User: What is the target, and where does the binder sit?

Expert: The target is an OsmC-like protein from Bacillota, possibly just one domain of it. The site spans a face of its beta sheet, a short helical stretch and neighboring loops. All structures and binding effects here are computed, and none has been measured.

User: Here is the target sequence: MDNKTTLSSAAKREEKPAEARYFEMSMRGTYPDLKDVKLYTDRVELLVGNAVSFDNEYEKVTSMSYFLGSLLSSILFISVKELKSKGVLLDEIEGLVRAKLTNPLRMIPVRGYDDPADIEEIQVKLFYYGDGDPETMNEMIRKAQEANPIYRLVSDARPIELLIEWVL

And the starting design, a 72-residue minibinder: RIEFYIEDAEERLASAKGLYQELAERLENDPDILSEEEKEYIREAMEDFLRQMEFLIEQIEELEEELEAERQ

This is the structural model for those sequences.
Amino acid sequence: MDNKTTLSSAAKREEKPAEARYFEMSMRGTYPDLKDVKLYTDRVELLVGNAVSFDNEYEKVTSMSYFLGSLLSSILFISVKELKSKGVLLDEIEGLVRAKLTNPLRMIPVRGYDDPADIEEIQVKLFYYGDGDPETMNEMIRKAQEANPIYRLVSDARPIELLIEWVL
Amino acid sequence: RIEFYIEDAEERLASAKGLYQELAERLENDPDILSEEEKEYIREAMEDFLRQMEFLIEQIEELEEELEAERQ
């Protein structure tokens, strides 16, 4: 059985059916009149604004705000699921996501802004209210992110500072 | 927690102000270099940052009132 380890490759390929290992995801988008973007789920339209301020404008949520919101919400959901699976009683949880955008004016087509814009210093601060041991609960929340594909994707690209504070 | 949110809003306010000022300086210093389309993008961005600053000022005031109420 020299270098003919094709049996190993074939065995690996047949370990699980492809359909059982995957879930297909898609999202359609349109750009009516080239003014604002619309995204579509099966049931809902989401309006996306193009403001360069890059933050929490309630009337026109930007693509950057949706990105930050998807990270924050995924962390909140996974954390609560992990605590609940371990029988931990949680009264409330909330959080804030922050990031630093370098060279933000690169994103408008004005000469003189040529350095690449990048997302750095990503921070998620959680506040939770509960009766458990804080050291144990904080560790459970950190480990829970191992099941979070959004957290994993982002953390592979840029470090995420996850700050967790128990509130008495 | 409220103090943390106030600090965050103040940092974002300072950042928006700095970007607004940078763009204003470009319009003042480079009017013959920038195209009319580039100037329009700058003005739109300045309006966006101004709107953000106005929101953050109001948010800070509301958070400061909430903080004062908790201390009473």

How do they meet?

Expert: The binder's first helix crosses target sheet residues Glu94, Leu96, Arg98, Lys125 and Phe127, then reaches Pro104, Leu105 and Tyr113. Its connecting loop and second helix meet target Pro109 to Arg111, and that helix continues toward target Glu57. Each step changes the binder and is compared with the baseline, the best design so far.

User: What happens with Asp8Asn and Glu22His?

Expert: They are predicted to be tolerated, and the baseline stays. Asn8 trades a salt bridge with target Arg98 for a hydrogen bond and still lies against Leu96. His22 keeps the hydrogen bond to target Tyr113 and adds packing. Polar contacts without the negative charges seem sufficient.

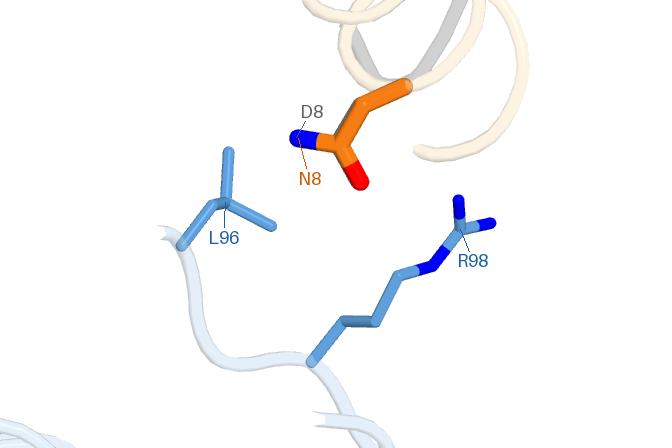
Asp8Asn beside target Leu96 and Arg98, with the old side chain gray, the new one orange and target residues blue. Only one of the repeated predictions is pictured each time, with dashes for its possible hydrogen bonds; the text follows the consensus of the predictions, so the two can differ.

User: What about Arg1Thr with Leu23Ile?

Expert: That design ranks lower and is dropped. Short Thr1 only grazes target Phe127 and gives up arginine's salt bridge to Glu94 and hydrogen bond to Tyr129. Ile23 holds target Leu105 but loses Tyr113. Either loss could be responsible.

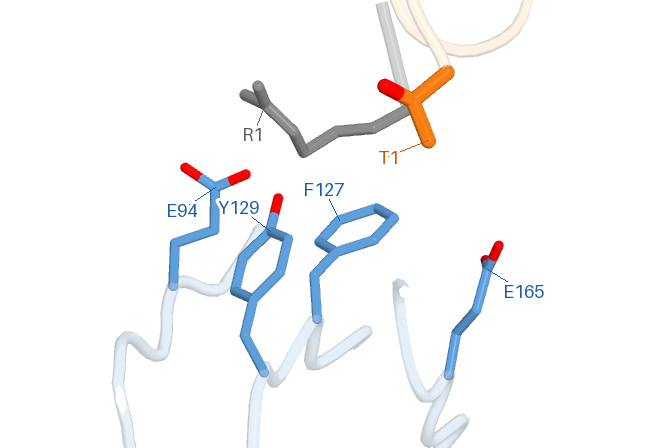
Arg1Thr with target Glu94, Phe127, Tyr129 and Glu165.

User: And Asp48Gly with Gln52Arg?

Expert: Predicted affinity is about the same, so the baseline stands. Neither old residue has a steady target contact, nor does Gly48. Arg52 forms a salt bridge with target Asp55 to no net benefit, perhaps because exposed charges already interact well with water.

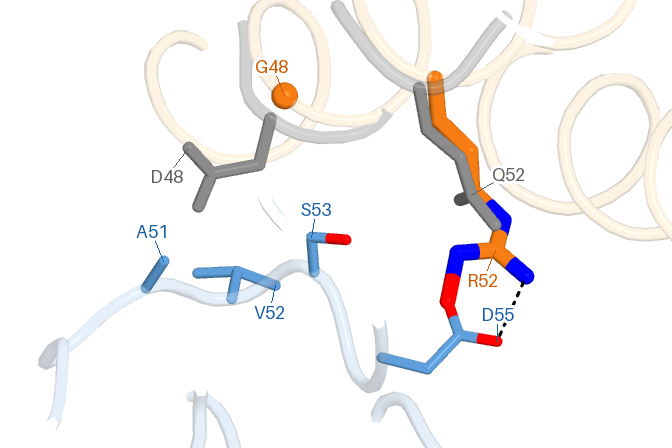
Gln52Arg and Asp48Gly near target Ala51, Val52, Ser53 and Asp55.

User: How do Glu38Phe, Asp48Tyr and Arg51His fare?

Expert: They are expected to reduce affinity sharply and are discarded. Glu38 engages target Arg111 through a salt bridge and a hydrogen bond to its backbone; Phe38 can make neither and rests on Pro109 and Val110. His51 loses the salt bridge to target Glu57. Tyr48 gains contact with target Phe54, apparently too little to compensate.

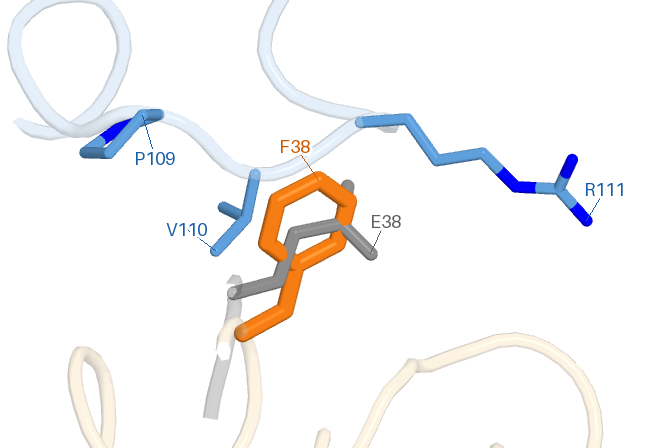
Glu38Phe with target Pro109, Val110 and Arg111.

User: Suppose we take Leu19Lys, Leu23Phe and Phe55Arg.

Expert: The result ranks far lower and is set aside. Lys19 keeps target Pro104 but loses Leu105, and its charge may suit this nonpolar patch poorly. Bulkier Phe23 adds target Ile108, while binder Arg55, like the phenylalanine, makes only glancing contact. Hydrogen bonds to target Tyr129 and Tyr113 also disappear, suggesting a wider disturbance.

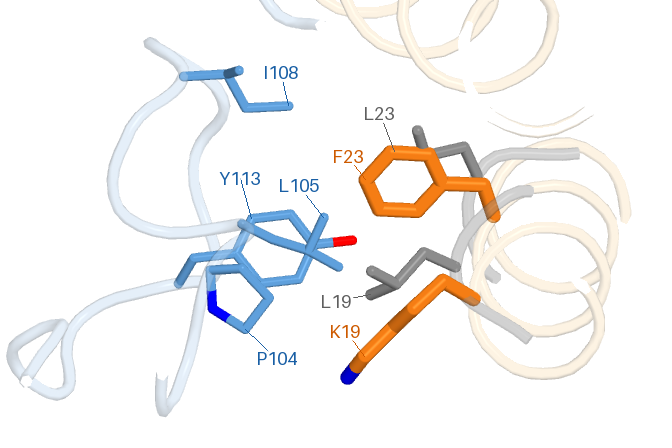
Leu23Phe and Leu19Lys with target Pro104, Leu105, Ile108 and Tyr113.

User: What of Arg1Asn, Glu38Arg and Asp48Leu?

Expert: They are predicted to be severely damaging and are not kept. The binder cannot be placed reliably, so its new contacts are unknown. The old salt bridges to target Glu94 and Arg111 depend on the replaced charges, and Arg38 might repel Arg111, but that is conjecture.

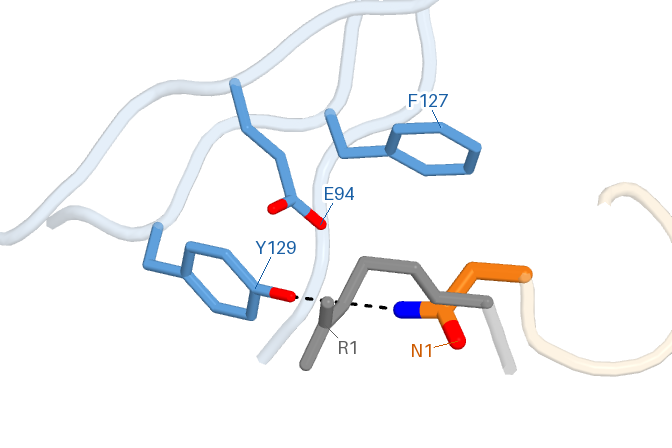
Arg1Asn with target Glu94, Phe127 and Tyr129.

User: Where do Asp8Gly and Glu22Tyr land?

Expert: They rank far below the baseline, which stays. Gly8 has no side chain to cover target Leu96 or pair with Arg98, and glycine can destabilize a helix. Tyr22 leans against target Leu105 and Tyr113 but lacks the hydrogen bond to Tyr113. The tolerated Asn8 and His22 preserve polar bonds at both places, which may explain the difference.

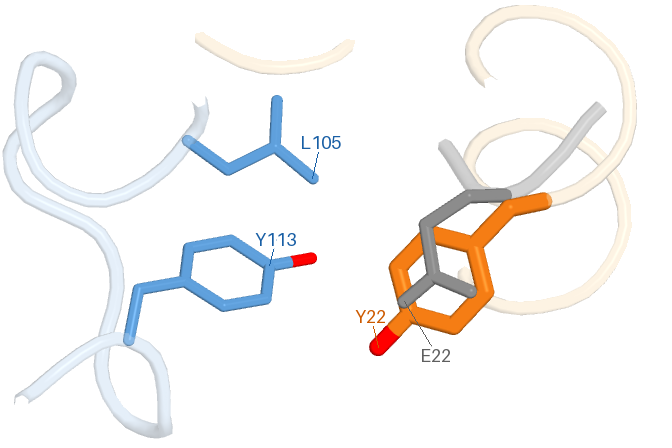
Glu22Tyr with target Leu105 and Tyr113.

User: And Arg26Glu with Tyr41Ser?

Expert: Affinity is expected to fall, so neither is kept. Arg26 hydrogen bonds to the backbone of target Arg111 and lies along Tyr113. Glu26 cannot donate that bond and hardly reaches Tyr113, which also loses its bond to binder Glu22. Ser41 still meets target Pro109, so I suspect position 26, though it is not isolated.

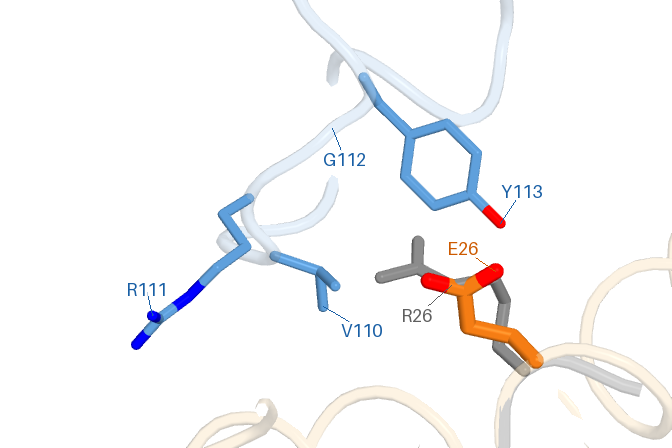
Arg26Glu with target Val110, Arg111, Gly112 and Tyr113.

User: What do Arg1Met, Glu11Asp and Arg51Asn do?

Expert: They are expected to enhance affinity, and all three enter the baseline. Met1 stays against target Glu94 and Phe127 without arginine's polar bonds, and Asp11 keeps the salt bridge to Arg98. Asn51 loses the one to target Glu57 and only brushes Asn56. These contacts do not explain the gain, though they suggest the lost salt bridges are dispensable.

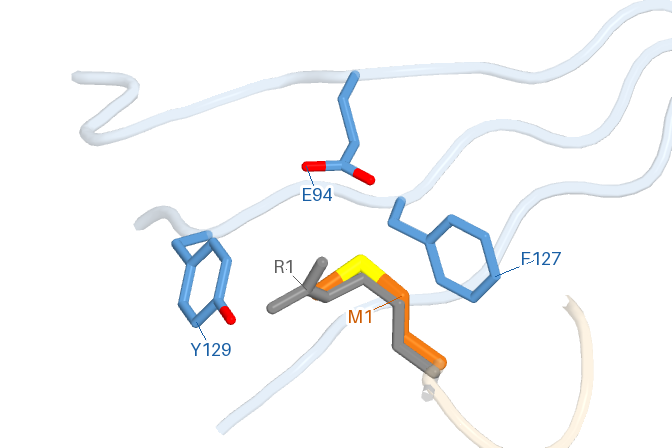
Arg1Met with target Glu94, Phe127 and Tyr129.

User: How about Glu25Gly, Ile42Ala and Asp48Gly?

Expert: The design ranks level with the baseline and does not replace it. Position 25 has no steady target contact either way. Ala42 largely releases target Val110, which binder Leu34 picks up. In this baseline Asp48 touches target Phe54 and Asp55, so glycine removes both packing and a like-charge pairing, effects that may cancel.

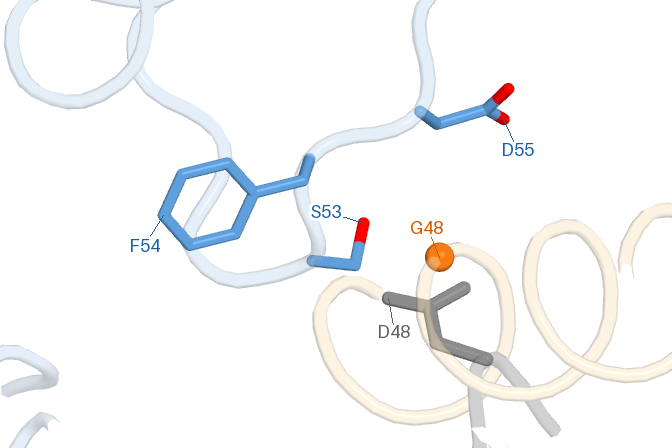
Asp48Gly near target Ser53, Phe54 and Asp55.

User: What follows from Met1Glu with Leu23Ile?

Expert: The pair is predicted to be damaging and is dropped. Glu1 keeps target Phe127 and hydrogen bonds to Tyr129, but puts a negative charge beside Glu94. Ile23 again loses target Tyr113, perhaps because it branches closer to the backbone than leucine. Repulsion, poorer fit or both may contribute.

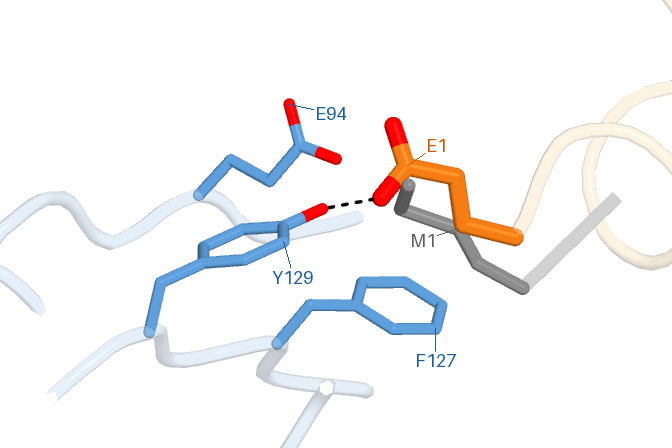
Met1Glu with target Glu94, Phe127 and Tyr129.

User: And Met1Lys, Phe4Asp and Asp48Trp?

Expert: Together they are predicted to be tolerated, leaving the baseline in place. Lys1 restores the salt bridge to target Glu94 and the hydrogen bond to Tyr129. Asp4 loses target Leu96 and sits near negative Glu165, but pairs with Lys125. Trp48 rests on target Phe54 without the charge conflict at Asp55. Gains and losses may balance.

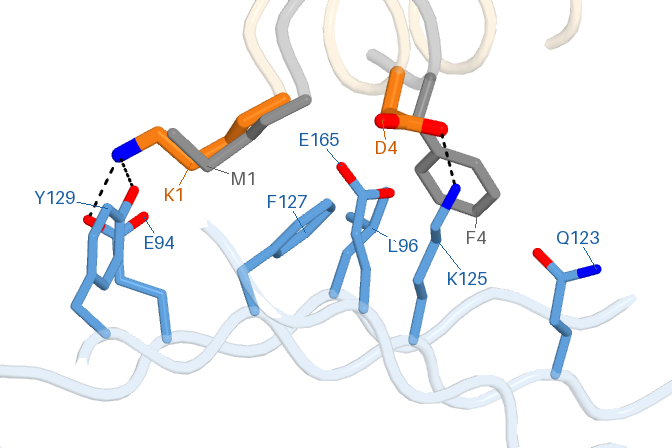
Phe4Asp and Met1Lys with target Glu94, Leu96, Gln123, Lys125, Phe127, Tyr129 and Glu165.

User: What is predicted for Asp8Gln with Leu19Gly?

Expert: They are expected to reduce affinity greatly and are discarded. Gln8 still touches target Leu96 and Arg98, but without the salt bridge. Gly19 abandons target Pro104 and Leu105 and may loosen the helix, while binder Phe4 loses target Phe127. As with lysine, replacing Leu19 accompanies a large drop, hinting that its nonpolar contact matters.

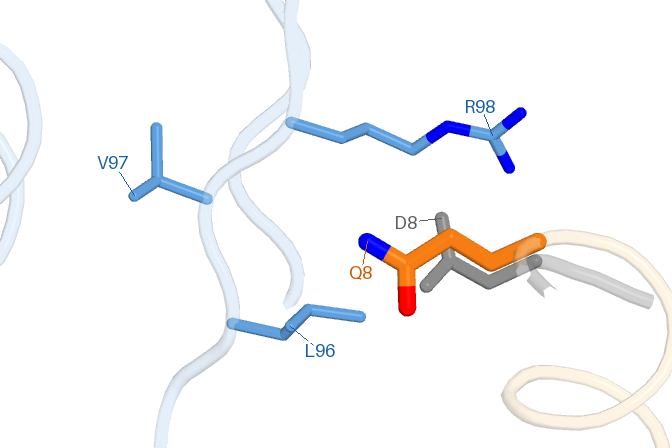
Asp8Gln with target Leu96, Val97 and Arg98.

User: Consider Arg26Ile, Phe49Leu and Gln52Tyr.

Expert: This set ranks much lower, and the baseline holds. Ile26 meets target Leu105 and Tyr113 but cannot hydrogen bond to the Arg111 backbone. Leu49 keeps target Phe54 and loses Leu105, while Tyr52 replaces a backbone hydrogen bond to target Asn56 with packing. Binder Glu22 loses its bond to Tyr113, and Leu23 its contact there. The new nonpolar contacts seem a poor substitute.

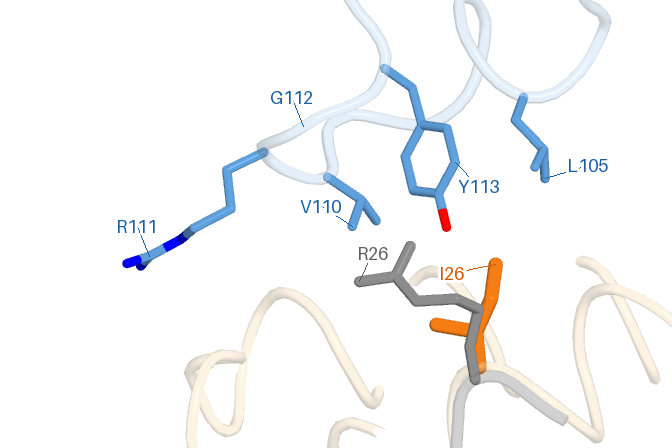
Arg26Ile with target Leu105, Val110, Arg111, Gly112 and Tyr113.

User: What about Leu34Gln and Ile42Leu?

Expert: They are predicted to be damaging and are left out. Gln34 loses leucine's light contact with target Val110 and Arg111, while Leu42 still meets Val110. Binder Ile33 loses its backbone hydrogen bond to Arg111, so the connecting loop may have shifted.

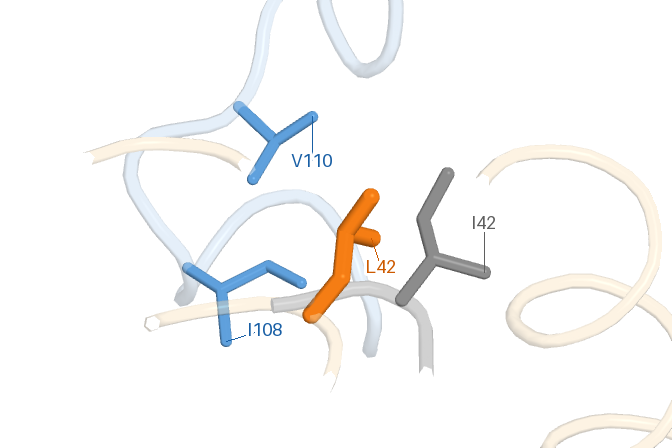
Ile42Leu with target Ile108 and Val110.

User: How do Phe4Tyr and Asp48Gly compare?

Expert: They are predicted to be advantageous, and both join the baseline. Tyr4 keeps the ring's contacts with target Leu96, Lys125 and Phe127, adds Arg98 and Gln123, and hydrogen bonds to Gln123. Gly48 removes the like charge near target Asp55, which binder Asn51 now touches. Gly48 appears earlier in designs with no net gain, so tyrosine is the likelier contributor, though neither change is tested alone.

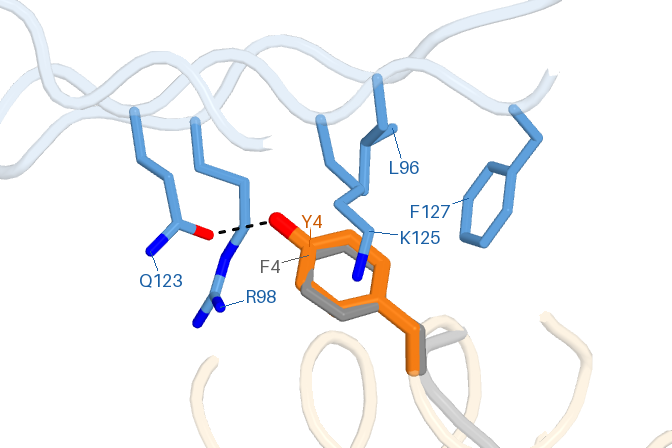
Phe4Tyr with target Leu96, Arg98, Gln123, Lys125 and Phe127.

User: What do Asp8Asn and Glu22His do on this baseline?

Expert: Again the ranking is about even, and they are not adopted. Asn8 swaps the salt bridge to target Arg98 for a hydrogen bond, and His22 matches glutamate's contacts with Tyr113. Binder Leu23, Phe49 and Asn51 each lose some contact at no evident net cost, so a lost contact need not be decisive.

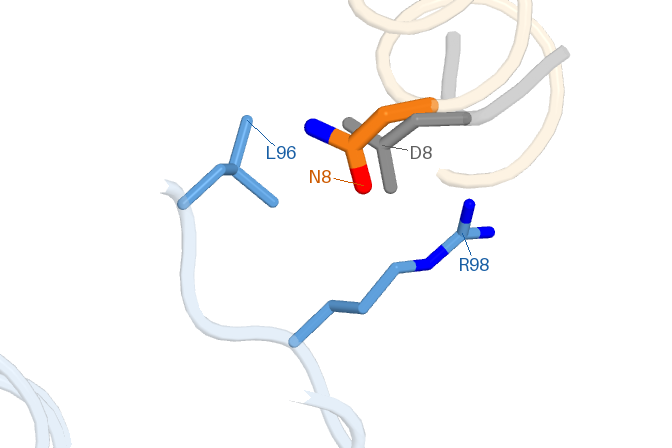
Asp8Asn with target Leu96 and Arg98.

User: And Asp8Asn with Ala24Ser and Phe55Tyr?

Expert: Expected affinity is essentially unchanged, so the baseline remains. Asn8 again hydrogen bonds to target Arg98 in place of the salt bridge. Position 24 has no steady target contact before or after, and binder Tyr55 loses phenylalanine's contact with target Asn56, which appears peripheral.

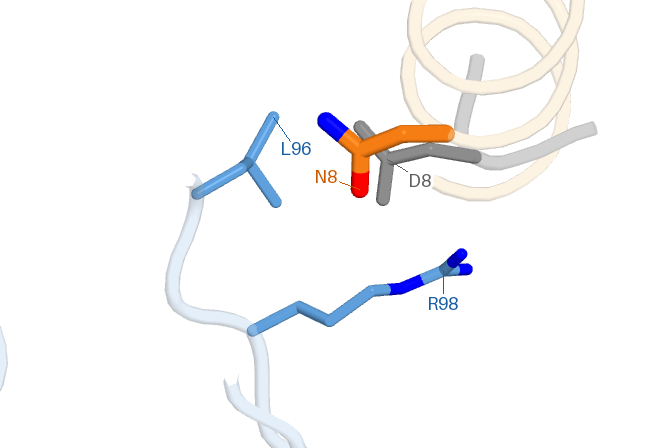
Asp8Asn beside target Leu96 and Arg98.

User: Which design is best overall?

Expert: The one carrying Arg1Met, Phe4Tyr, Glu11Asp, Asp48Gly and Arg51Asn ranks higher than the start and has a confidently predicted interface.

Its sequence is: MIEYYIEDAEDRLASAKGLYQELAERLENDPDILSEEEKEYIREAMEGFLNQMEFLIEQIEELEEELEAERQ

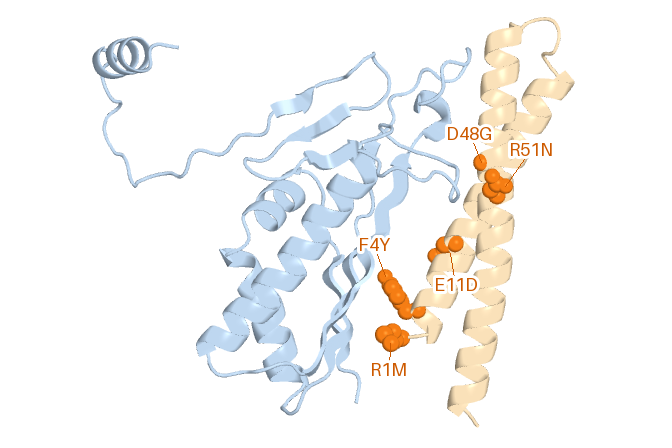
The final complex, with the target pale blue, the binder pale orange and side chains that differ from the start as orange spheres.

User: What does this target want from a binder?

Expert: With the caution that changes come in groups, the predictions favor tyrosines at binder positions 4 and 5 over target Leu96 and Phe127, bonding to Gln123 and Glu94 respectively. Methionine or a long positive side chain suits position 1. Target Arg98 is served by an acid at 11 and aspartate or asparagine at 8.

Around target Leu105, they favor nonpolar Leu19, Leu23 and Phe49, with glutamate or histidine at 22 bonding to Tyr113. Target Arg111 is best held by binder Arg26, Glu38 and the Ile33 backbone, while Tyr41 and Ile42 cover Pro109 and Val110. Position 48 is permissive, with glycine in the best design.

The predictions argue against glycine at 8 or 19, charge at 19, isoleucine at 23, acids facing target Glu94, and trading the polar bonds to Arg111 for nonpolar bulk.